Biochemist: What are the two sequences?

Structural biologist: The target is the bacterial UPF0235 protein COV73_05960: MIFNIRVSPRASRNRVEQTQDTLKVYLTKPAADGLANAQLIDLLSAHFKIKKYQIRIKSGVKSRNKLVEIDAAI

The starting antibody Fv, numbered sequentially along each chain, is: VH: EVQLVESGGGLVQPGGSLRLSCAASGFTFEDIIMNWVRQAPGKGLEWVANIYPDGSSTYYVDSVRGRFTISRDNAKNSLYLQMNSLRAEDTAVYYCARVPEITGFIVDLYLDYWGQGTLVTVSS VL: DIQMTQSPSTLSASVGDRVTITCRASQSISNLLAWYQQKPRKAPKLLIYKASTLQSGVPSRFSGSGSGTEFTLTISSLQPDDFATYYCQQAYNSKLTFGGGTKVEIK

Backbone model:
Amino acid sequence: MIFNIRVSPRASRNRVEQTQDTLKVYLTKPAADGLANAQLIDLLSAHFKIKKYQIRIKSGVKSRNKLVEIDAAI
Amino acid sequence: EVQLVESGGGLVQPGGSLRLSCAASGFTFEDIIMNWVRQAPGKGLEWVANIYPDGSSTYYVDSVRGRFTISRDNAKNSLYLQMNSLRAEDTAVYYCARVPEITGFIVDLYLDYWGQGTLVTVSS
Amino acid sequence: DIQMTQSPSTLSASVGDRVTITCRASQSISNLLAWYQQKPRKAPKLLIYKASTLQSGVPSRFSGSGSGTEFTLTISSLQPDDFATYYCQQAYNSKLTFGGGTKVEIK
Repeated sequence: MIFNIRVSPRASRNRVEQTQDTLKVYLTKPAADGLANAQLIDLLSAHFKIKKYQIRIKSGVKSRNKLVEIDAAI
Repeated sequence: EVQLVESGGGLVQPGGSLRLSCAASGFTFEDIIMNWVRQAPGKGLEWVANIYPDGSSTYYVDSVRGRFTISRDNAKNSLYLQMNSLRAEDTAVYYCARVPEITGFIVDLYLDYWGQGTLVTVSS
Repeated sequence: DIQMTQSPSTLSASVGDRVTITCRASQSISNLLAWYQQKPRKAPKLLIYKASTLQSGVPSRFSGSGSGTEFTLTISSLQPDDFATYYCQQAYNSKLTFGGGTKVEIK
């Protein structure tokens, strides 16, 4: 299943904020592709209590969103 | 007004190649997952391929994998399908179709707008 | 891959009839199912998404239900404009799949 995740880089701390209609992830790393993506996968793995290999980033979207595939029921 | 216009269909011999185009307007193309769907004469709908907004992820139906390449040019609001090693079973009307703008957490991969299609005929 | 099995393949009905078309997924797809209507030599038109949400401009005689693996499209009172072929589509994963279609014909 595909999810839309809003990402805020260069935050003061790593955290996940989930509402009914959104999931927003704050990352301490800059937006440089590999570092932010790895940190995003770590936080999602911890938040949903799933394995990192179940999480794949499929695309960026211009509005600071990332489309992510997750192979588990969340 | 959302518009999708396919072009590049025609008659081609088996083993030949053809490039389809889809010109998009009336929406922010670079934010949209785009699809090709085909329909052989008198048959049902078959999904062919899709491409994610930044072009980094693509998916194909197994019967075209390795022969067809989906691509996009976000600066030109255009979607493409390069079809190589064409076979008679590729004969169909080819539609481009879009997934709607993503506004929520769950991405729902339905197709809200379709082009009118372009006919590809693969025949000796 | 997710297989979509649609039934019946052909349905004969009269104006005013209640028509029900079914679609079954080979695995759970939550409510991520769409329905399309197609008339001869025309592109498909979206009717329903999220199993039960009507697309804007679709008449209220169309309704959808289901979740998980089993889904239905219902036309409460068939009209002349409704003689067409209907397709379901799973919208759950990136490799989209359609049902085989149901042709609704005049009896």

Biochemist: And the site?

Structural biologist: Heavy-chain CDR-H3 pairs with the target's first strand around Ile2 to Asn4, while CDR-H2 lies along target Lys58 to Val61 and Leu67. The light chain covers target Met1. All structures and outcomes here are unverified predictions from a structural model, not measurements.

Biochemist: What does phenylalanine in place of heavy-chain Tyr52, in CDR-H2, do?

Structural biologist: Predicted binding is about the same. The ring still rests against target Lys58, Ser59 and Leu67 and adds Ile2, so the hydroxyl seems dispensable. The working design, our best so far, remains the starting one.

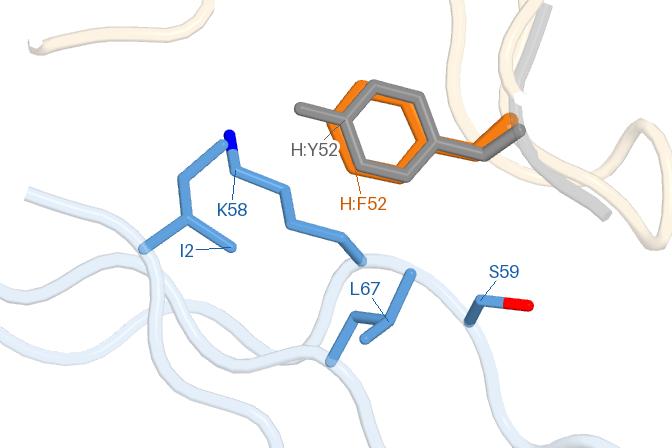
Phenylalanine in place of heavy-chain Tyr52 near target Ile2, Lys58, Ser59 and Leu67, with the old side chain gray, the new orange and the target blue. Here and below, any dashes link polar atoms that lie close in one sampled model; the text follows the consensus of the predictions, so the two can differ.

Biochemist: Glutamate in place of heavy-chain Asp31, in CDR-H1?

Structural biologist: That leaves predicted binding essentially unchanged. The longer acid keeps target Val61 and reaches Lys62, but forms no salt bridge.

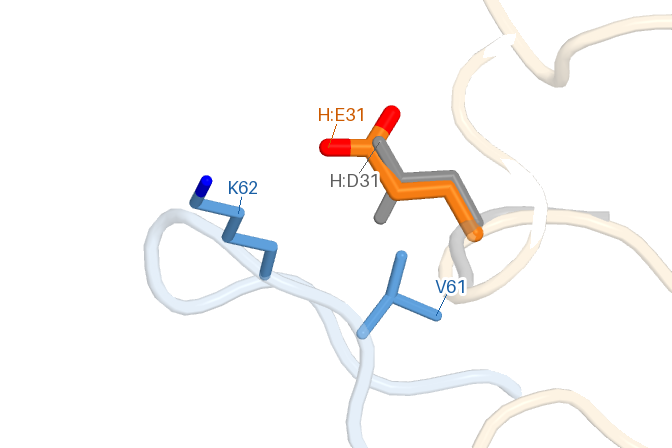
Glutamate in place of heavy-chain Asp31, with target Val61 and Lys62.

Biochemist: And threonine in place of heavy-chain Ile33, in the same loop?

Structural biologist: No real change is predicted. The smaller, polar side chain loses target Leu67, suggesting that this hydrophobic contact contributes little.

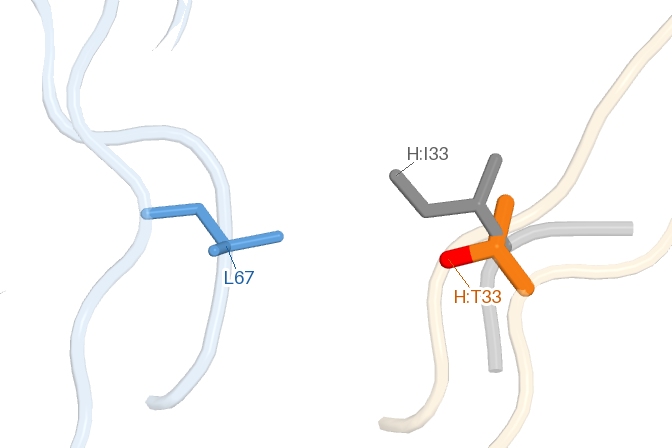
Threonine in place of heavy-chain Ile33, with target Leu67.

Biochemist: What about phenylalanine in place of heavy-chain Tyr59, in CDR-H2?

Structural biologist: Predicted binding holds steady. The hydrogen bond to target Lys58 goes, but the ring still lies against that lysine, which may be enough.

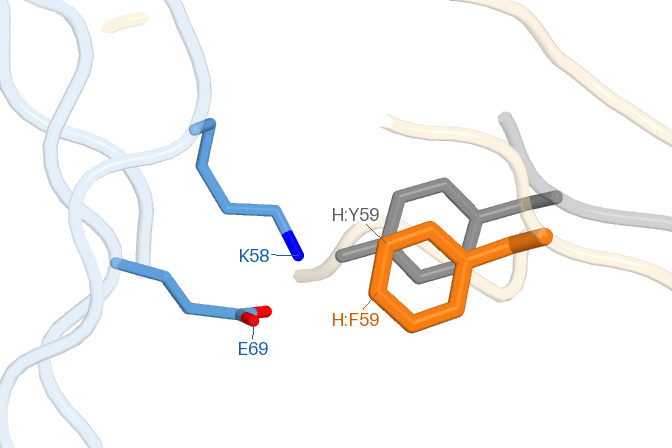
Phenylalanine in place of heavy-chain Tyr59, with target Lys58 and Glu69.

Biochemist: Phenylalanine in place of light-chain Ser94, in CDR-L3?

Structural biologist: The substitution is predicted to be neutral. Serine only grazes target Ile2 and Glu69. The ring settles against Ile2, but heavy-chain contacts with target Val61 and Leu67 slip, perhaps offsetting that.

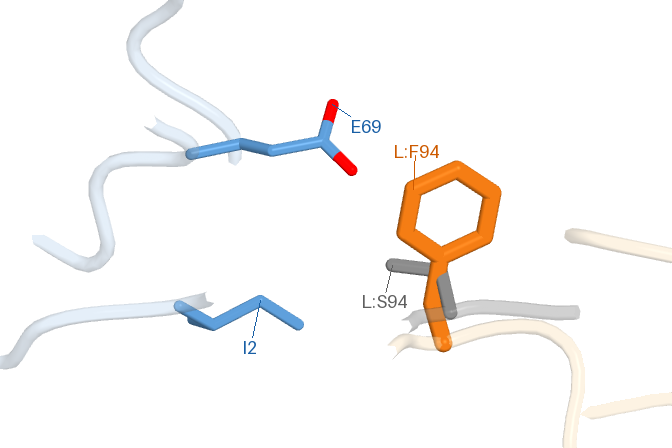
Phenylalanine in place of light-chain Ser94, with target Ile2 and Glu69.

Biochemist: Suppose we combine glycine in place of heavy-chain Asp54, aspartate in place of heavy-chain Ser56, phenylalanine in place of light-chain Leu32 and tyrosine in place of light-chain Ser94?

Structural biologist: Predicted binding is weaker. Phe32 keeps target Met1 and Tyr94 meets Glu69, but CDR-H2 loses the hydrogen bonds from Asp54 to target Ser59 and Gly60, and from Ser56 to the Lys58 backbone. Those losses are a plausible cause, though no substitution is isolated.

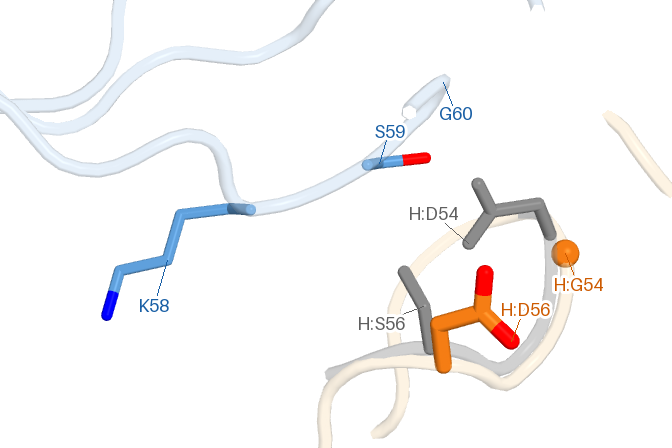
Glycine and aspartate in place of heavy-chain Asp54 and Ser56, with target Lys58, Ser59 and Gly60.

Biochemist: How about methionine in place of Ile33, lysine in place of Ile102 and asparagine in place of Gly104, all heavy-chain, with leucine in place of light-chain Tyr92?

Structural biologist: This variant is predicted to weaken binding greatly, and the model cannot place it reliably. The original residues touch target Leu67, Asn4 and Met1. A side chain at 104 might disturb glycine's backbone hydrogen bond to Asn4, and lysine may suit Leu67 poorly, but both are conjecture.

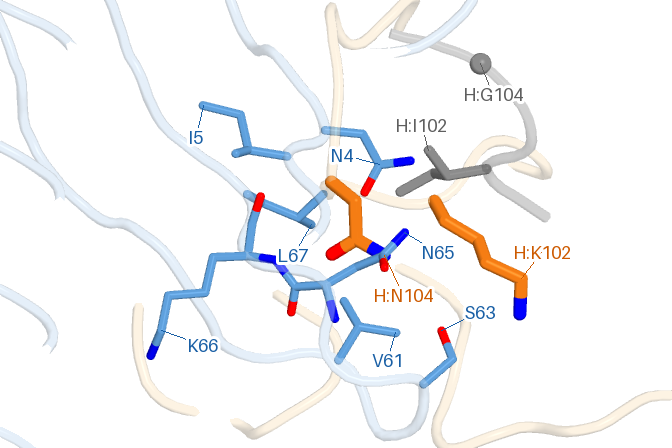
Asparagine and lysine in place of heavy-chain Gly104 and Ile102, overlaid on the earlier design's pose near target Asn4, Ile5 and Leu67.

Biochemist: Isoleucine in place of heavy-chain Val107, in CDR-H3?

Structural biologist: Predicted binding weakens. Isoleucine keeps the backbone pairing with target Ile2, still touches Ile2, Phe3 and Asn4, and adds Leu67. The contacts don't explain the loss; the extra methylene may crowd a snug spot.

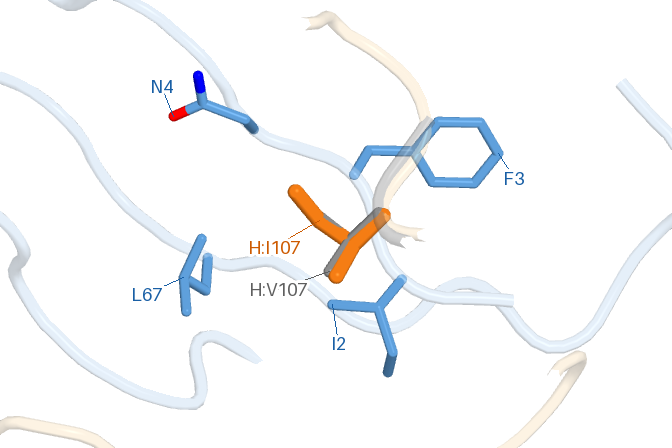
Isoleucine in place of heavy-chain Val107, with target Ile2, Phe3, Asn4 and Leu67.

Biochemist: Arginine in place of heavy-chain Ser56, in CDR-H2?

Structural biologist: Predicted binding is stronger, and this becomes the working design. Serine's hydrogen bond to the target Lys58 backbone gives way to contact with Val61, which heavy-chain Asp31 and Pro53 release. No salt bridge appears, so arginine's long aliphatic stem may be what helps.

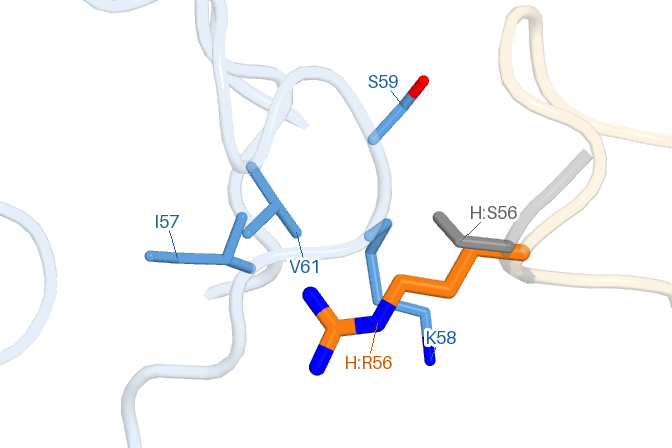
Arginine in place of heavy-chain Ser56, with target Ile57, Lys58, Ser59 and Val61.

Biochemist: Phenylalanine in place of light-chain Tyr92, in CDR-L3?

Structural biologist: That is predicted to weaken binding. Either ring sits against target Met1, so the contacts offer no explanation.

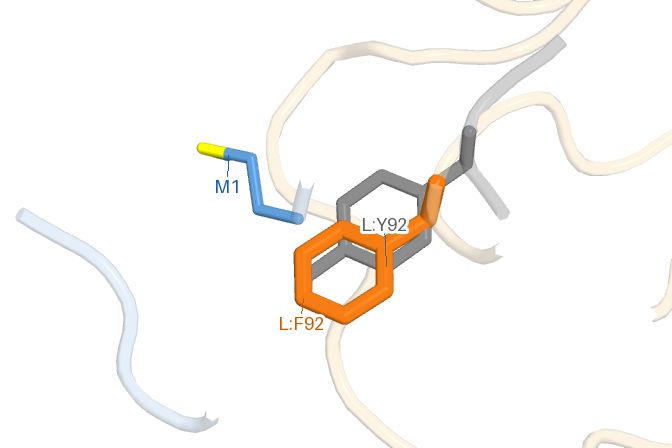
Phenylalanine in place of light-chain Tyr92, with target Met1.

Biochemist: Take valine in place of heavy-chain Ile102, arginine in place of heavy-chain Phe105, aspartate in place of light-chain Leu32 and glycine in place of light-chain Tyr92. What follows?

Structural biologist: Much weaker predicted binding. Arg105 loses the ring's contact with target Phe3 and the backbone bond to Asp21, Val102 loses Leu67, and both light-chain positions let go of Met1. Heavy-chain Gly104 also loses its bond to Asn4. Stripping so much hydrophobic contact probably hurts, but the blame can't be apportioned.

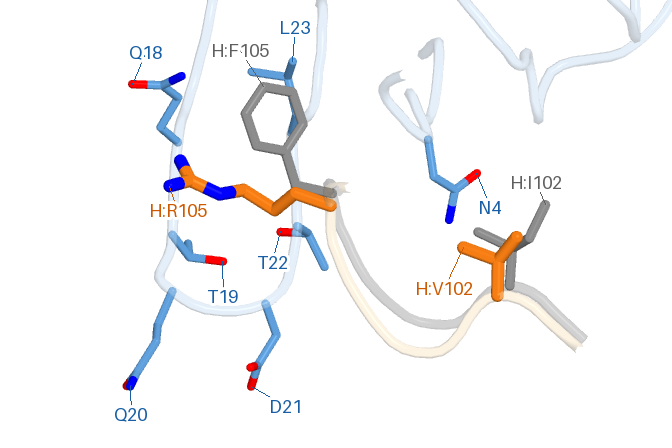
Arginine and valine in place of heavy-chain Phe105 and Ile102, with target Asn4 and Gln18 through Leu23.

Biochemist: Asparagine in place of light-chain Ser30, in CDR-L1?

Structural biologist: Predicted binding hardly moves. Serine has no lasting contact and asparagine merely brushes target Met1, so the position looks peripheral.

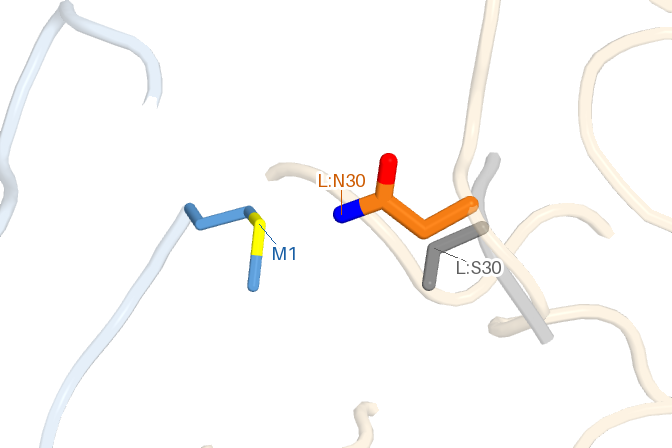
Asparagine in place of light-chain Ser30, with target Met1.

Biochemist: What of leucine in place of Asp31, phenylalanine in place of Tyr52 and proline in place of Ile102, all heavy-chain, plus phenylalanine in place of light-chain Tyr92?

Structural biologist: Together they are predicted to strengthen binding, and all four enter the working design. Position 31 stays off the target, both rings keep their partners, and Pro102 retains target Asn4 but loses Leu67. Heavy-chain Phe105 gains target Ile74, and light-chain Ser94 hydrogen-bonds to Glu69, while heavy-chain Asp54 loses a bond to Ser59. Proline might steady CDR-H3, but that is untested. Individually, Phe52 is predicted to be neutral and Phe92 unfavorable, so neither can claim the gain.

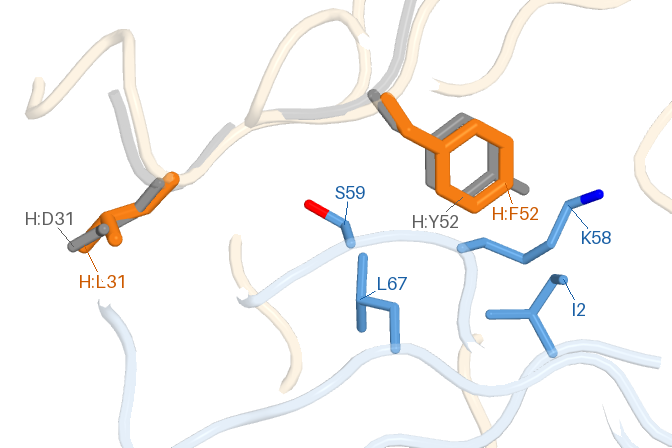
Phenylalanine and leucine in place of heavy-chain Tyr52 and Asp31, with target Ile2, Lys58, Ser59 and Leu67.

Biochemist: And on the heavy chain, leucine in place of Ile33, leucine in place of Phe52, serine in place of Pro53 and arginine in place of Tyr59?

Structural biologist: Predicted binding is far weaker. Leu52 loses target Ile2 and Ser59, while positions 33 and 53 largely release Leu67. Arg59 forms a salt bridge with target Glu69 but sits near the target's own Arg56 and Lys58. Charge repulsion and looser packing may both contribute.

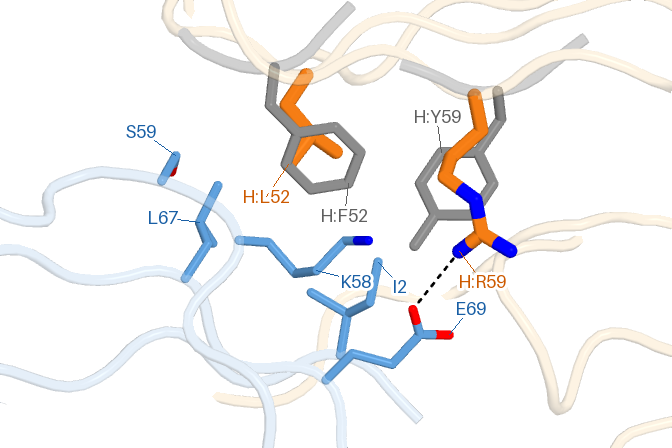
Leucine and arginine in place of heavy-chain Phe52 and Tyr59, with target Ile2, Lys58, Ser59, Leu67 and Glu69.

Biochemist: Serine in place of heavy-chain Asp108, in CDR-H3?

Structural biologist: Predicted binding stays level, consistent with neither residue engaging the target. The working design keeps aspartate.

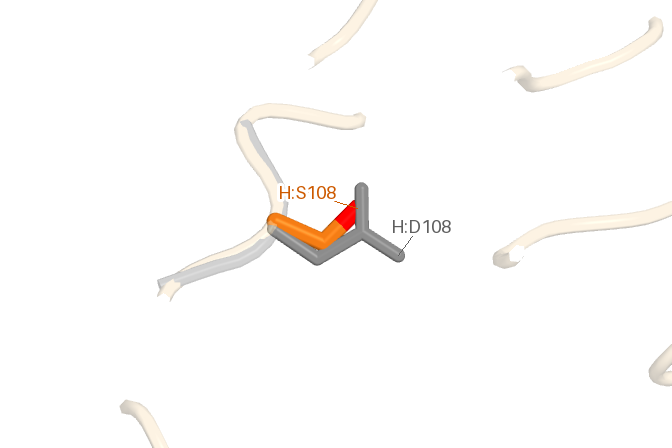
Serine in place of heavy-chain Asp108, with no target residue near enough to show.

Biochemist: What about heavy-chain tryptophan in place of Phe52, leucine in place of Pro53, asparagine in place of Ser57 and phenylalanine in place of Leu109?

Structural biologist: The combination is predicted to weaken binding sharply. Asn57 preserves the hydrogen bond to the target Lys58 backbone, and Phe109 firms up contact with Ile2. However, Trp52, Leu53 and the unchanged Asp54 all lose their packing against target Ser59, and Asp54 also loses its backbone bond there. The added bulk may displace CDR-H2.

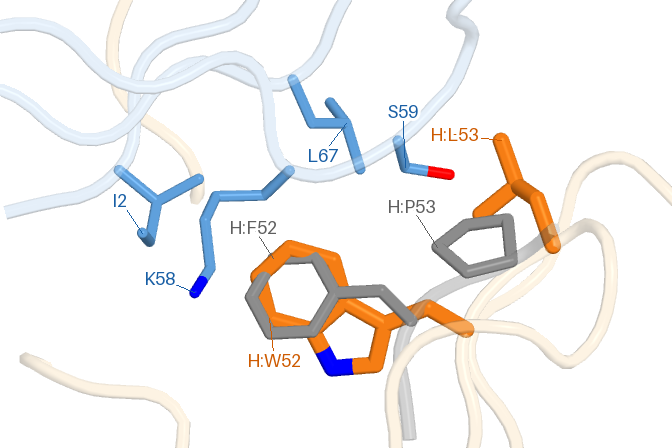
Tryptophan and leucine in place of heavy-chain Phe52 and Pro53, with target Ile2, Lys58, Ser59 and Leu67.

Biochemist: Which design is best overall?

Structural biologist: The one with heavy-chain Leu31, Phe52, Arg56 and Pro102 and light-chain Phe92. Its interface is confidently modelled, and its predicted binding is stronger than at the start. Its sequence is: VH: EVQLVESGGGLVQPGGSLRLSCAASGFTFELIIMNWVRQAPGKGLEWVANIFPDGRSTYYVDSVRGRFTISRDNAKNSLYLQMNSLRAEDTAVYYCARVPEPTGFIVDLYLDYWGQGTLVTVSS VL: DIQMTQSPSTLSASVGDRVTITCRASQSISNLLAWYQQKPRKAPKLLIYKASTLQSGVPSRFSGSGSGTEFTLTISSLQPDDFATYYCQQAFNSKLTFGGGTKVEIK

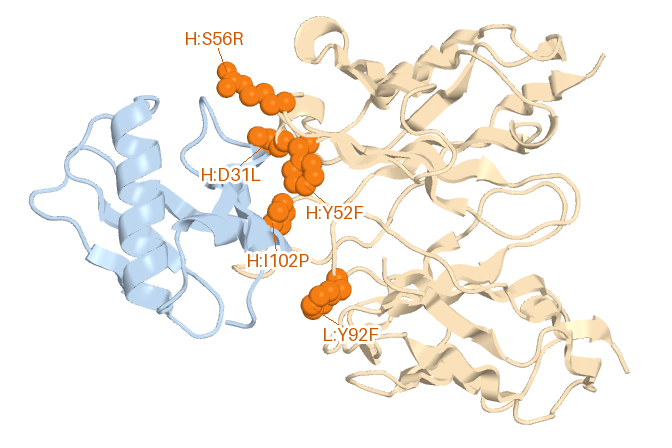
The final complex, target pale blue and binder pale orange, with side chains that differ from the start as orange spheres.

Biochemist: So what does this target want?

Structural biologist: The predictions favor heavy-chain Gly104, Phe105 and Val107 making backbone bonds along the target's first strand, with Phe105 against target Phe3 and Leu23. Heavy-chain Ile106 and an aromatic at light-chain 92 cover target Met1. In CDR-H2, they favor phenylalanine or tyrosine at 52 and 59, Pro53 and Asp54 holding target Ser59, and arginine at 56 reaching Val61.

They disfavor enlarging heavy-chain Val107. Less certainly, because the substitutions come in groups, they argue against resizing heavy-chain 52 and 53, removing Asp54, putting positive charge at heavy-chain 59 or 105, or uncovering target Met1.